Engineer: The target is a DUF1330 domain-containing protein from Eurotiomycetes: MLVDNNTLLSKIPNSLPPDTPVIMLNLLQWNEKATYTQDYALPPCSGREAYMHRYIPAFSAIASKVGGFTVLYMGVPVSMLVGPEEDNNKWDIAALVKYPNIETFRRIVGSEEYATAALQHRDAALKDWRLFVTTESEP

The starting design is an 84-residue minibinder: SLEEEVEEMKEFIEEFAEANGFSDEELEELLEKFEELVEDFIEENDGDDDEEDIEMYDFLVVYFLQTLSALAQAKKKKEEKKKQ

Backbone model:
Amino acid sequence: MLVDNNTLLSKIPNSLPPDTPVIMLNLLQWNEKATYTQDYALPPCSGREAYMHRYIPAFSAIASKVGGFTVLYMGVPVSMLVGPEEDNNKWDIAALVKYPNIETFRRIVGSEEYATAALQHRDAALKDWRLFVTTESEP
Amino acid sequence: SLEEEVEEMKEFIEEFAEANGFSDEELEELLEKFEELVEDFIEENDGDDDEEDIEMYDFLVVYFLQTLSALAQAKKKKEEKKKQ
């Protein structure tokens, strides 16, 4: 289920310690064709192309200014062994992305640069998305 | 096409380097590393242009982009220390 960016920002927890690294669990489903709501004078492309070739570079440039990010894992879902039947072939990418803290994530996604340079590509690219905030469990 | 994607990424690397104060020497090193990744990718996918090959290229690009972000952060920290 997709949410607008203001809703996403409002759901970011305020209770996490300011120096605790977070790992974002992602499941992404592409639109077949990227669905832009405005004319950005861009060639038509697939949802996957909008995400990988337009969104990720813009995201990376913004992230580099505030704390960066680390991709711990990125893979192509093959089969959902346990879960709703409707999810079995739904997801195109699974990823684990680490940030130094929750504020780094908030500053990236909440920045004006993100809203003008990256967000349109994310919204055009994705048919569905799951984003789950986690922290590492220490032994 | 892969050629078009590679050219677009080189342009991004150049723009990223300029925006983050990388020297010409540092930019040359980034471009050389990217070209090596592309050459290795092409050799491993000798003449095969299916969807799986394009997915693998995109994954390589994502990992390269996180490296760019880390290098820009390291450069920013260095400059801040020198100005103190």

Where is the site?

Analyst: It spans a helical stretch of the target from Arg48 to Val66, a loop from Gly67 to Phe69, and a strand from Thr70 to Met74, with Val76 and Ile93 nearby. Every structure and binding change here is computed, not measured.

Engineer: The start is our parent sequence until something beats it. Suppose someone swaps in D58Y, Y63L and L65T. Is that an upgrade?

Analyst: No, a predicted downgrade. Neither this design nor the parent sequence can be placed reliably on the target, so contacts cannot explain it.

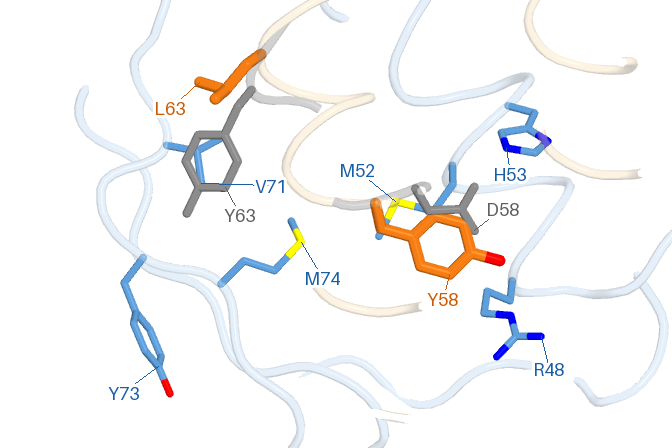
D58Y and Y63L near target Arg48, His53 and Met74, with old side chains gray, new ones orange and target residues blue. Dashes in these pictures mark polar contacts in a single prediction; the discussion ignores those that don't recur across predictions.

Engineer: Are E5M, F12H and E55W bad news for binding?

Analyst: Yes, predicted binding suffers. Again there is no dependable placement to interpret.

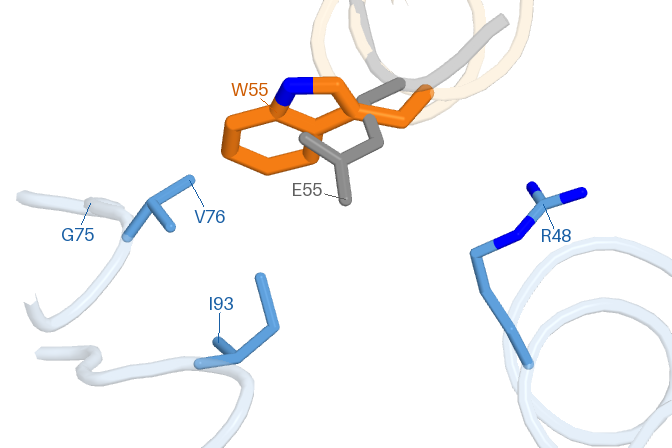
E55W with target Arg48, Val76 and Ile93.

Engineer: Does S69T strengthen the binder's hold?

Analyst: Yes, greatly, in the prediction, and this becomes the parent sequence. The binder now has a defined position, with Thr69 on its third helix resting against target Ser60, Ser64 and Phe69. Threonine keeps serine's hydroxyl and adds a methyl group, which plausibly fills space where the target's helix meets its loop.

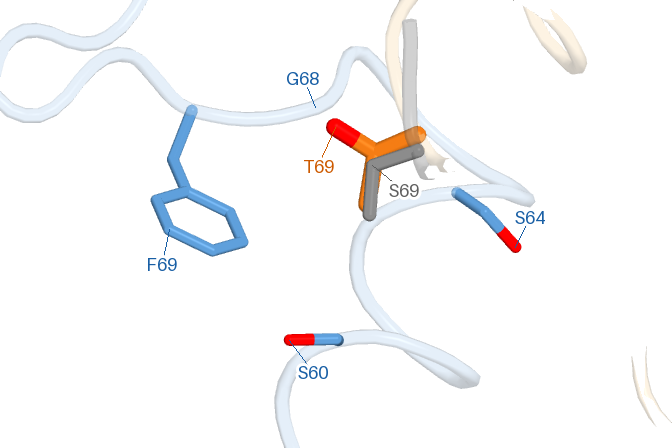
S69T with target Ser60, Ser64 and Phe69.

Engineer: Is binding preserved with F12E, F16Q and L65D?

Analyst: No, it is predicted to fall sharply. In the parent sequence, binder Phe12, Phe16 and Leu65 together cover the target helix from Ile56 to Ser64. With all three polar, the binder has no clear placement, probably because that nonpolar cover is gone.

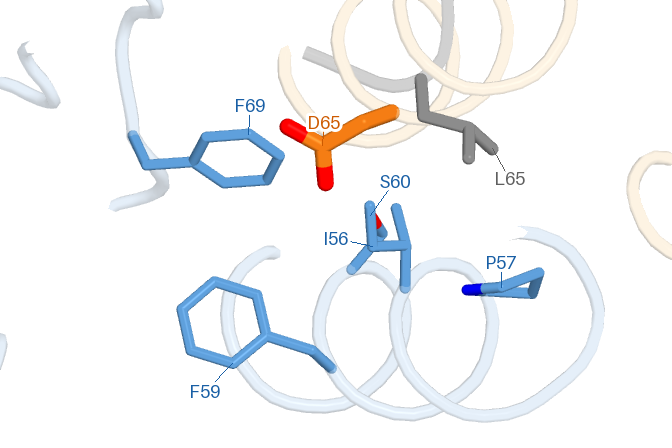
L65D laid onto the earlier design's pose, with target Ile56, Pro57 and Ser60.

Engineer: Would E5S, F16L and V62M be an upgrade?

Analyst: No, a large computed downgrade. Beforehand, binder Glu5 hydrogen-bonds to target His53, Phe16 meets target Ala61 and Ser64, and Val62 meets target Ile56 and Met74. Afterward the placement is uncertain, and no single edit can be blamed.

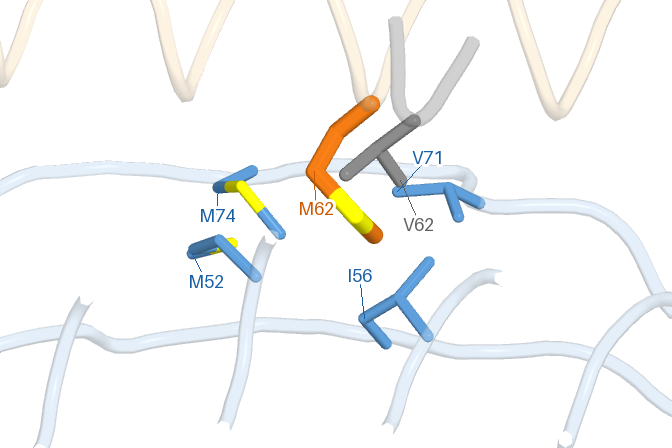
V62M with target Met52, Ile56 and Met74.

Engineer: Real talk, are E5Q, Y63M and Q73Y bad news?

Analyst: Yes, modelled binding suffers. Binder Gln5 keeps the hydrogen bond to target His53, and Met63 still touches target Val71. Binder Tyr73 lies along target Ser64 to Gly67 but lacks glutamine's hydrogen bond to the Ser64 backbone. Binder Phe12 and Leu65 also lose touch with target Ala61 and Ser60, respectively. Those losses may outweigh the added surface.

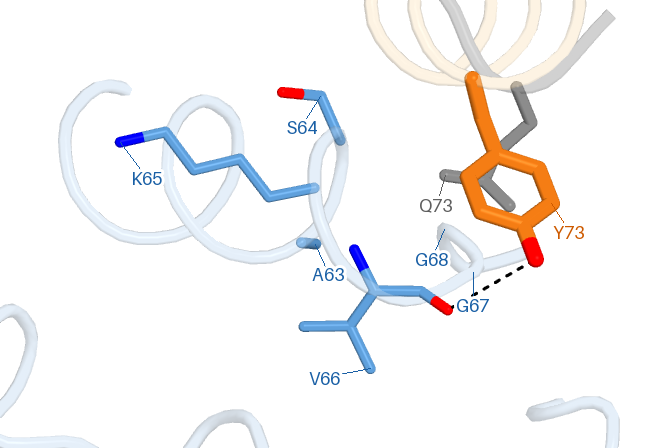
Q73Y with target Ser64, Lys65, Val66 and Gly67.

Engineer: Do D58E, Q66S and A70H strengthen the hold?

Analyst: Yes, predicted binding strengthens, and all three join the parent sequence. Binder Glu58 keeps aspartate's salt bridge to target Arg48 and hydrogen bond to His53, and its longer chain now lies against both, as well as Met52. Binder Ser66 gives up glutamine's hydrogen bond to the target Val71 backbone. But His70, where alanine made no lasting contact, hydrogen-bonds to target Thr70 and the Phe69 backbone, which binder Thr69 now bonds to as well. Either region could supply the gain.

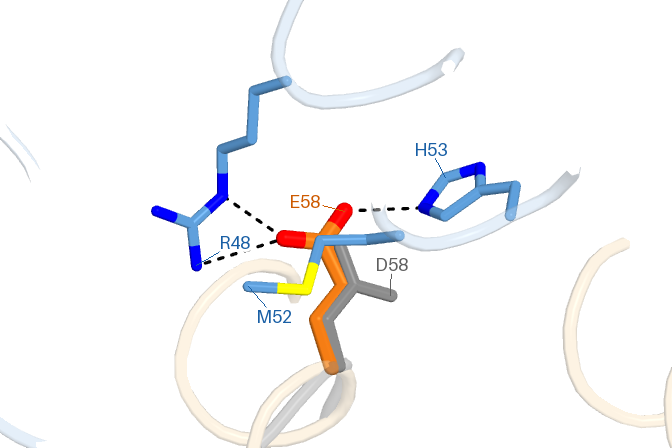
D58E with target Arg48, Met52 and His53.

Engineer: Is binding preserved with E5I, F12K and E58D?

Analyst: No, it is computed to drop steeply, and the binder loses its defined position. Asp58 was compatible with that position earlier, so suspicion falls more on the other edits. Ile5 cannot hydrogen-bond to target His53, and Lys12 puts a charge where phenylalanine covered target Pro57 and Ala61.

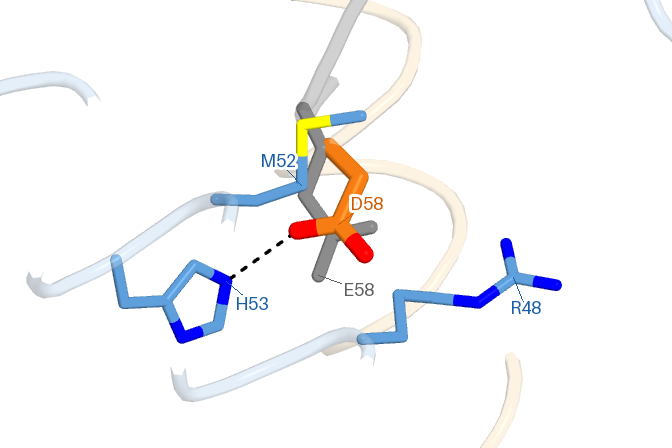
E58D with target Arg48, Met52 and His53.

Engineer: Suppose someone swaps in E5L alone. An upgrade?

Analyst: No, more of a wash in the prediction, so the parent sequence stays. Leucine loses the hydrogen bond to target His53 but still leans on it, suggesting that this bond is dispensable.

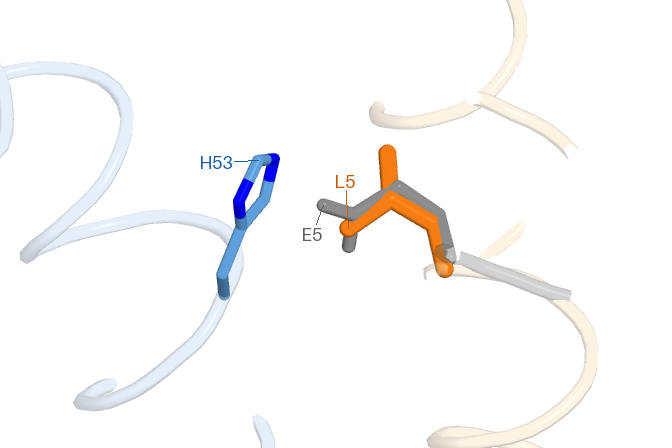
E5L with target His53.

Engineer: Are E5A, F12W and V62W bad news?

Analyst: Yes, expected binding suffers. Binder Trp12 adds target Ser60, and Trp62 reaches beyond target Ile56 and Met74 to Tyr51, Met52, Phe69 and Val71. Meanwhile Ala5 no longer reaches target His53. That loss or crowding by the tryptophans could be responsible; touching more residues does not guarantee a better fit.

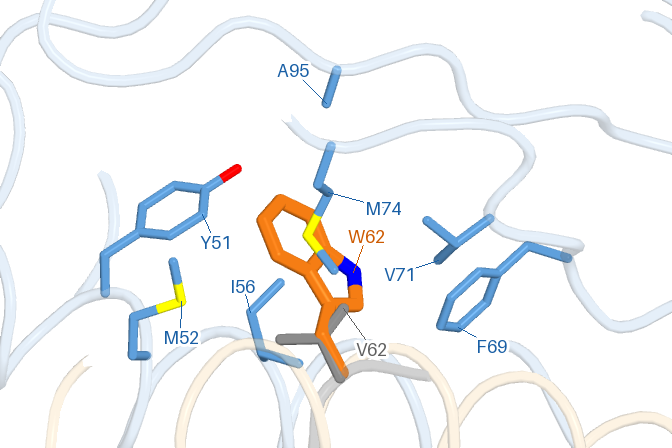
V62W with target Tyr51, Ile56, Phe69 and Met74.

Engineer: Do E58R, F59Y and T69V strengthen the hold?

Analyst: No, predicted binding gets much weaker. Binder Arg58 pairs with target Glu49, abandoning Arg48 and His53. Tyr59 loses phenylalanine's contact with target Met52. Val69 resembles threonine in shape but has no hydroxyl, and the hydrogen bond to the target Phe69 backbone disappears. Reversing a charge beside target Arg48 is a likely cost, though it is not isolated.

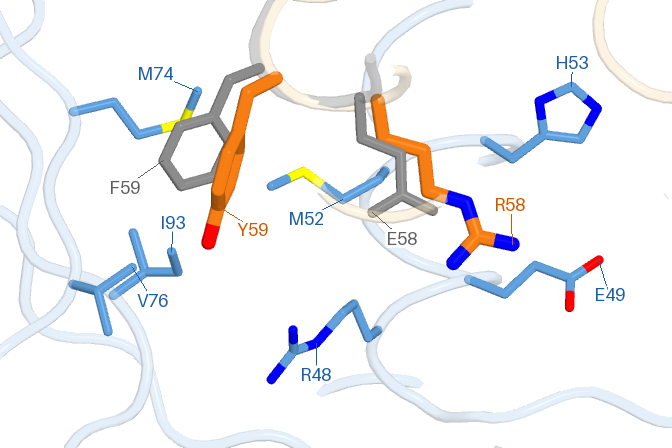
F59Y and E58R with target Arg48, Glu49, Met52 and Met74.

Engineer: Is binding preserved in the E55Q design?

Analyst: Yes, essentially preserved in the prediction, and the edit is not kept. Binder Glu55 touches target Arg48 and hydrogen-bonds to it through the backbone, whereas Gln55 only grazes target Val76 and Ile93. Binder Phe59 gains target Gly75. The charge at position 55 seems to matter little.

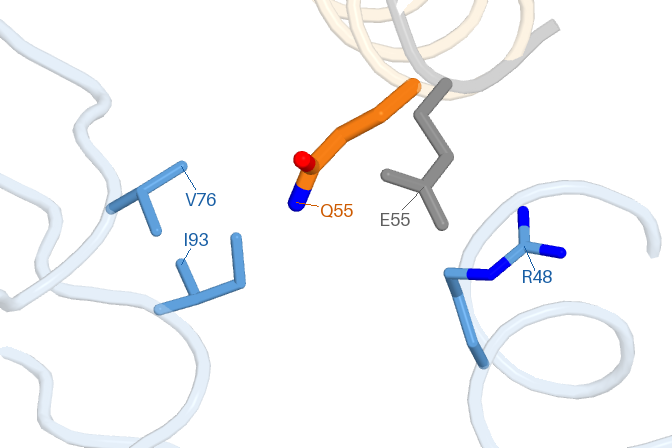
E55Q with target Arg48, Val76 and Ile93.

Engineer: Would swapping in V62D be an upgrade?

Analyst: No, a severe predicted downgrade. Binder Val62 sits against target Ile56 and Met74, and with aspartate no reliable placement remains. Burying a carboxylate there would strip away its water without offering a polar partner, the likely reason.

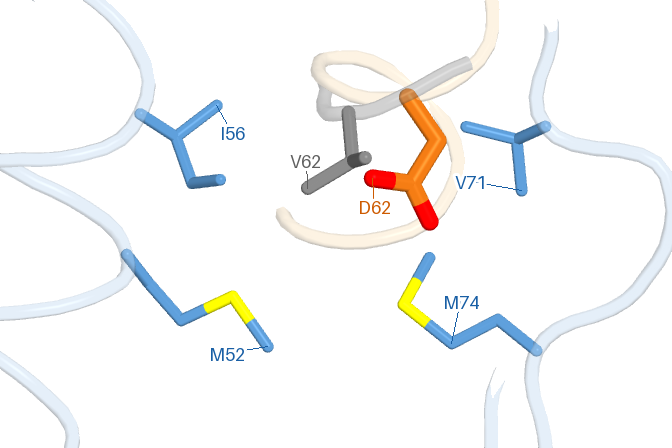
V62D laid onto the earlier design's pose, with target Ile56 and Met74.

Engineer: Real talk, are E55Y, Y63F and K76Y bad news?

Analyst: Yes, computed binding suffers. Binder Tyr55 still touches target Arg48, but without the backbone hydrogen bond. Phe63 stays against target Val71 and Met74 but lacks the hydroxyl that bonded to the Met74 backbone. Tyr76 trades lysine's bond to the target Lys65 backbone for a glancing contact. A new bond from binder Asn20 to target Ser64 apparently does not compensate.

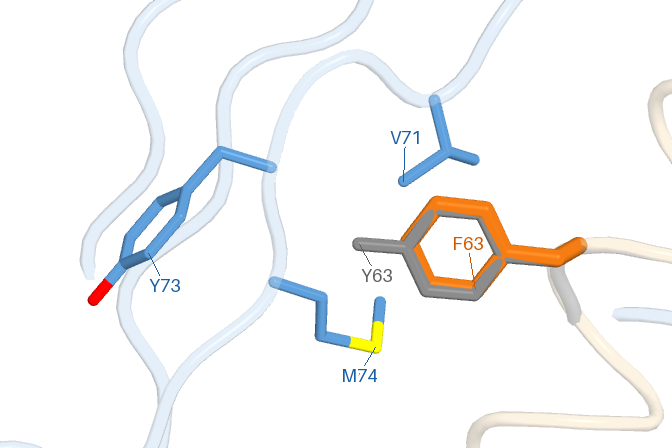
Y63F with target Val71, Tyr73 and Met74.

Engineer: Do F16R, L65A and S66G strengthen the hold?

Analyst: No, modelled binding gets far weaker, and the placement becomes uncertain. Arginine brings charge to where Phe16 covered target Ala61 and Ser64. Alanine shortens the side chain facing target Ile56 and Pro57. Glycine removes the one touching target Phe69 and may loosen the binder's helix. Any of these could contribute.

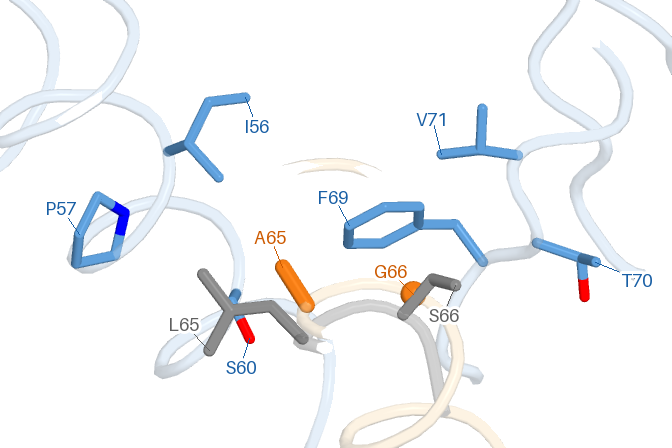
L65A and S66G with target Ile56, Pro57 and Phe69.

Engineer: Is binding preserved with E5L, F59I and K82A?

Analyst: Preserved and improved, by prediction, so all three are kept. Binder Leu5 rests on target His53 without a hydrogen bond, an edit that was neutral alone. Position 82 has no lasting contact before or after. Ile59 keeps target Met74 but gives up Met52, Val76 and Ile93, while binder Tyr63 gains target Tyr73. The smaller side chain may let the helix settle better, but the contacts do not clearly explain the gain.

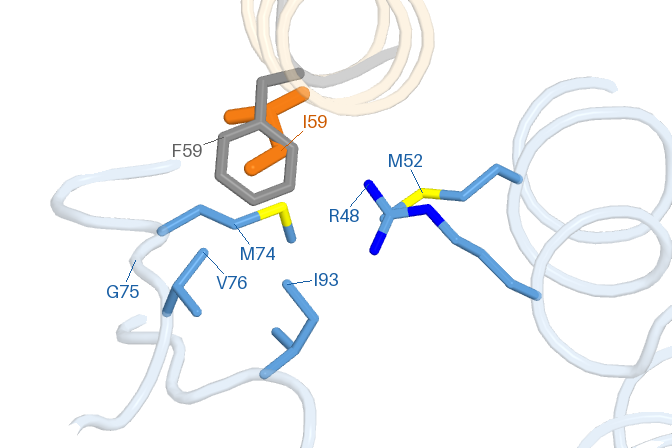
F59I with target Met52, Met74, Val76 and Ile93.

Engineer: Which design is best overall?

Analyst: That one, predicted to bind far better than the start. It carries E5L, D58E, F59I, Q66S, S69T, A70H and K82A: SLEELVEEMKEFIEEFAEANGFSDEELEELLEKFEELVEDFIEENDGDDDEEDIEMYEILVVYFLSTLTHLAQAKKKKEEKAKQ

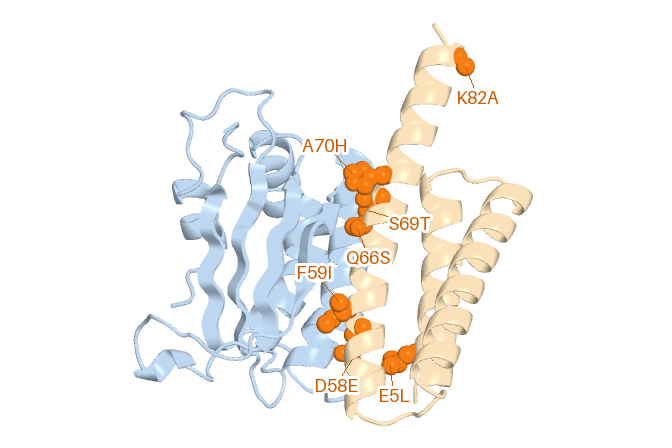
The final complex, with the target pale blue, the binder pale orange and side chains that differ from the start as orange spheres.

Engineer: What does this target want from a binder?

Analyst: The predictions favor a nonpolar center with polar contacts on either side, carried mostly by the binder's third helix. In the center, binder Ile59, Val62 and Leu65 together cover target Ile56, Pro57 and Met74, while Phe12 and Phe16 from the first helix lie along the target's helix. On one side, binder Glu58 supplies an acid for target Arg48 and His53. On the other, Thr69 offers a methyl and a hydroxyl beside target Phe69, and is the only gain traced to a single edit. Binder Tyr63, His70, Gln73 and Lys76 hydrogen-bond to the target's backbone, while positions 5 and 55 tolerate some change.

The clearest thing to avoid is an acid at binder position 62. From combined edits, and so less certainly, the predictions also disfavor polar or charged residues at 12, 16 and 65, a positive charge at 58, and trading hydrogen bonds to the backbone for aromatic bulk.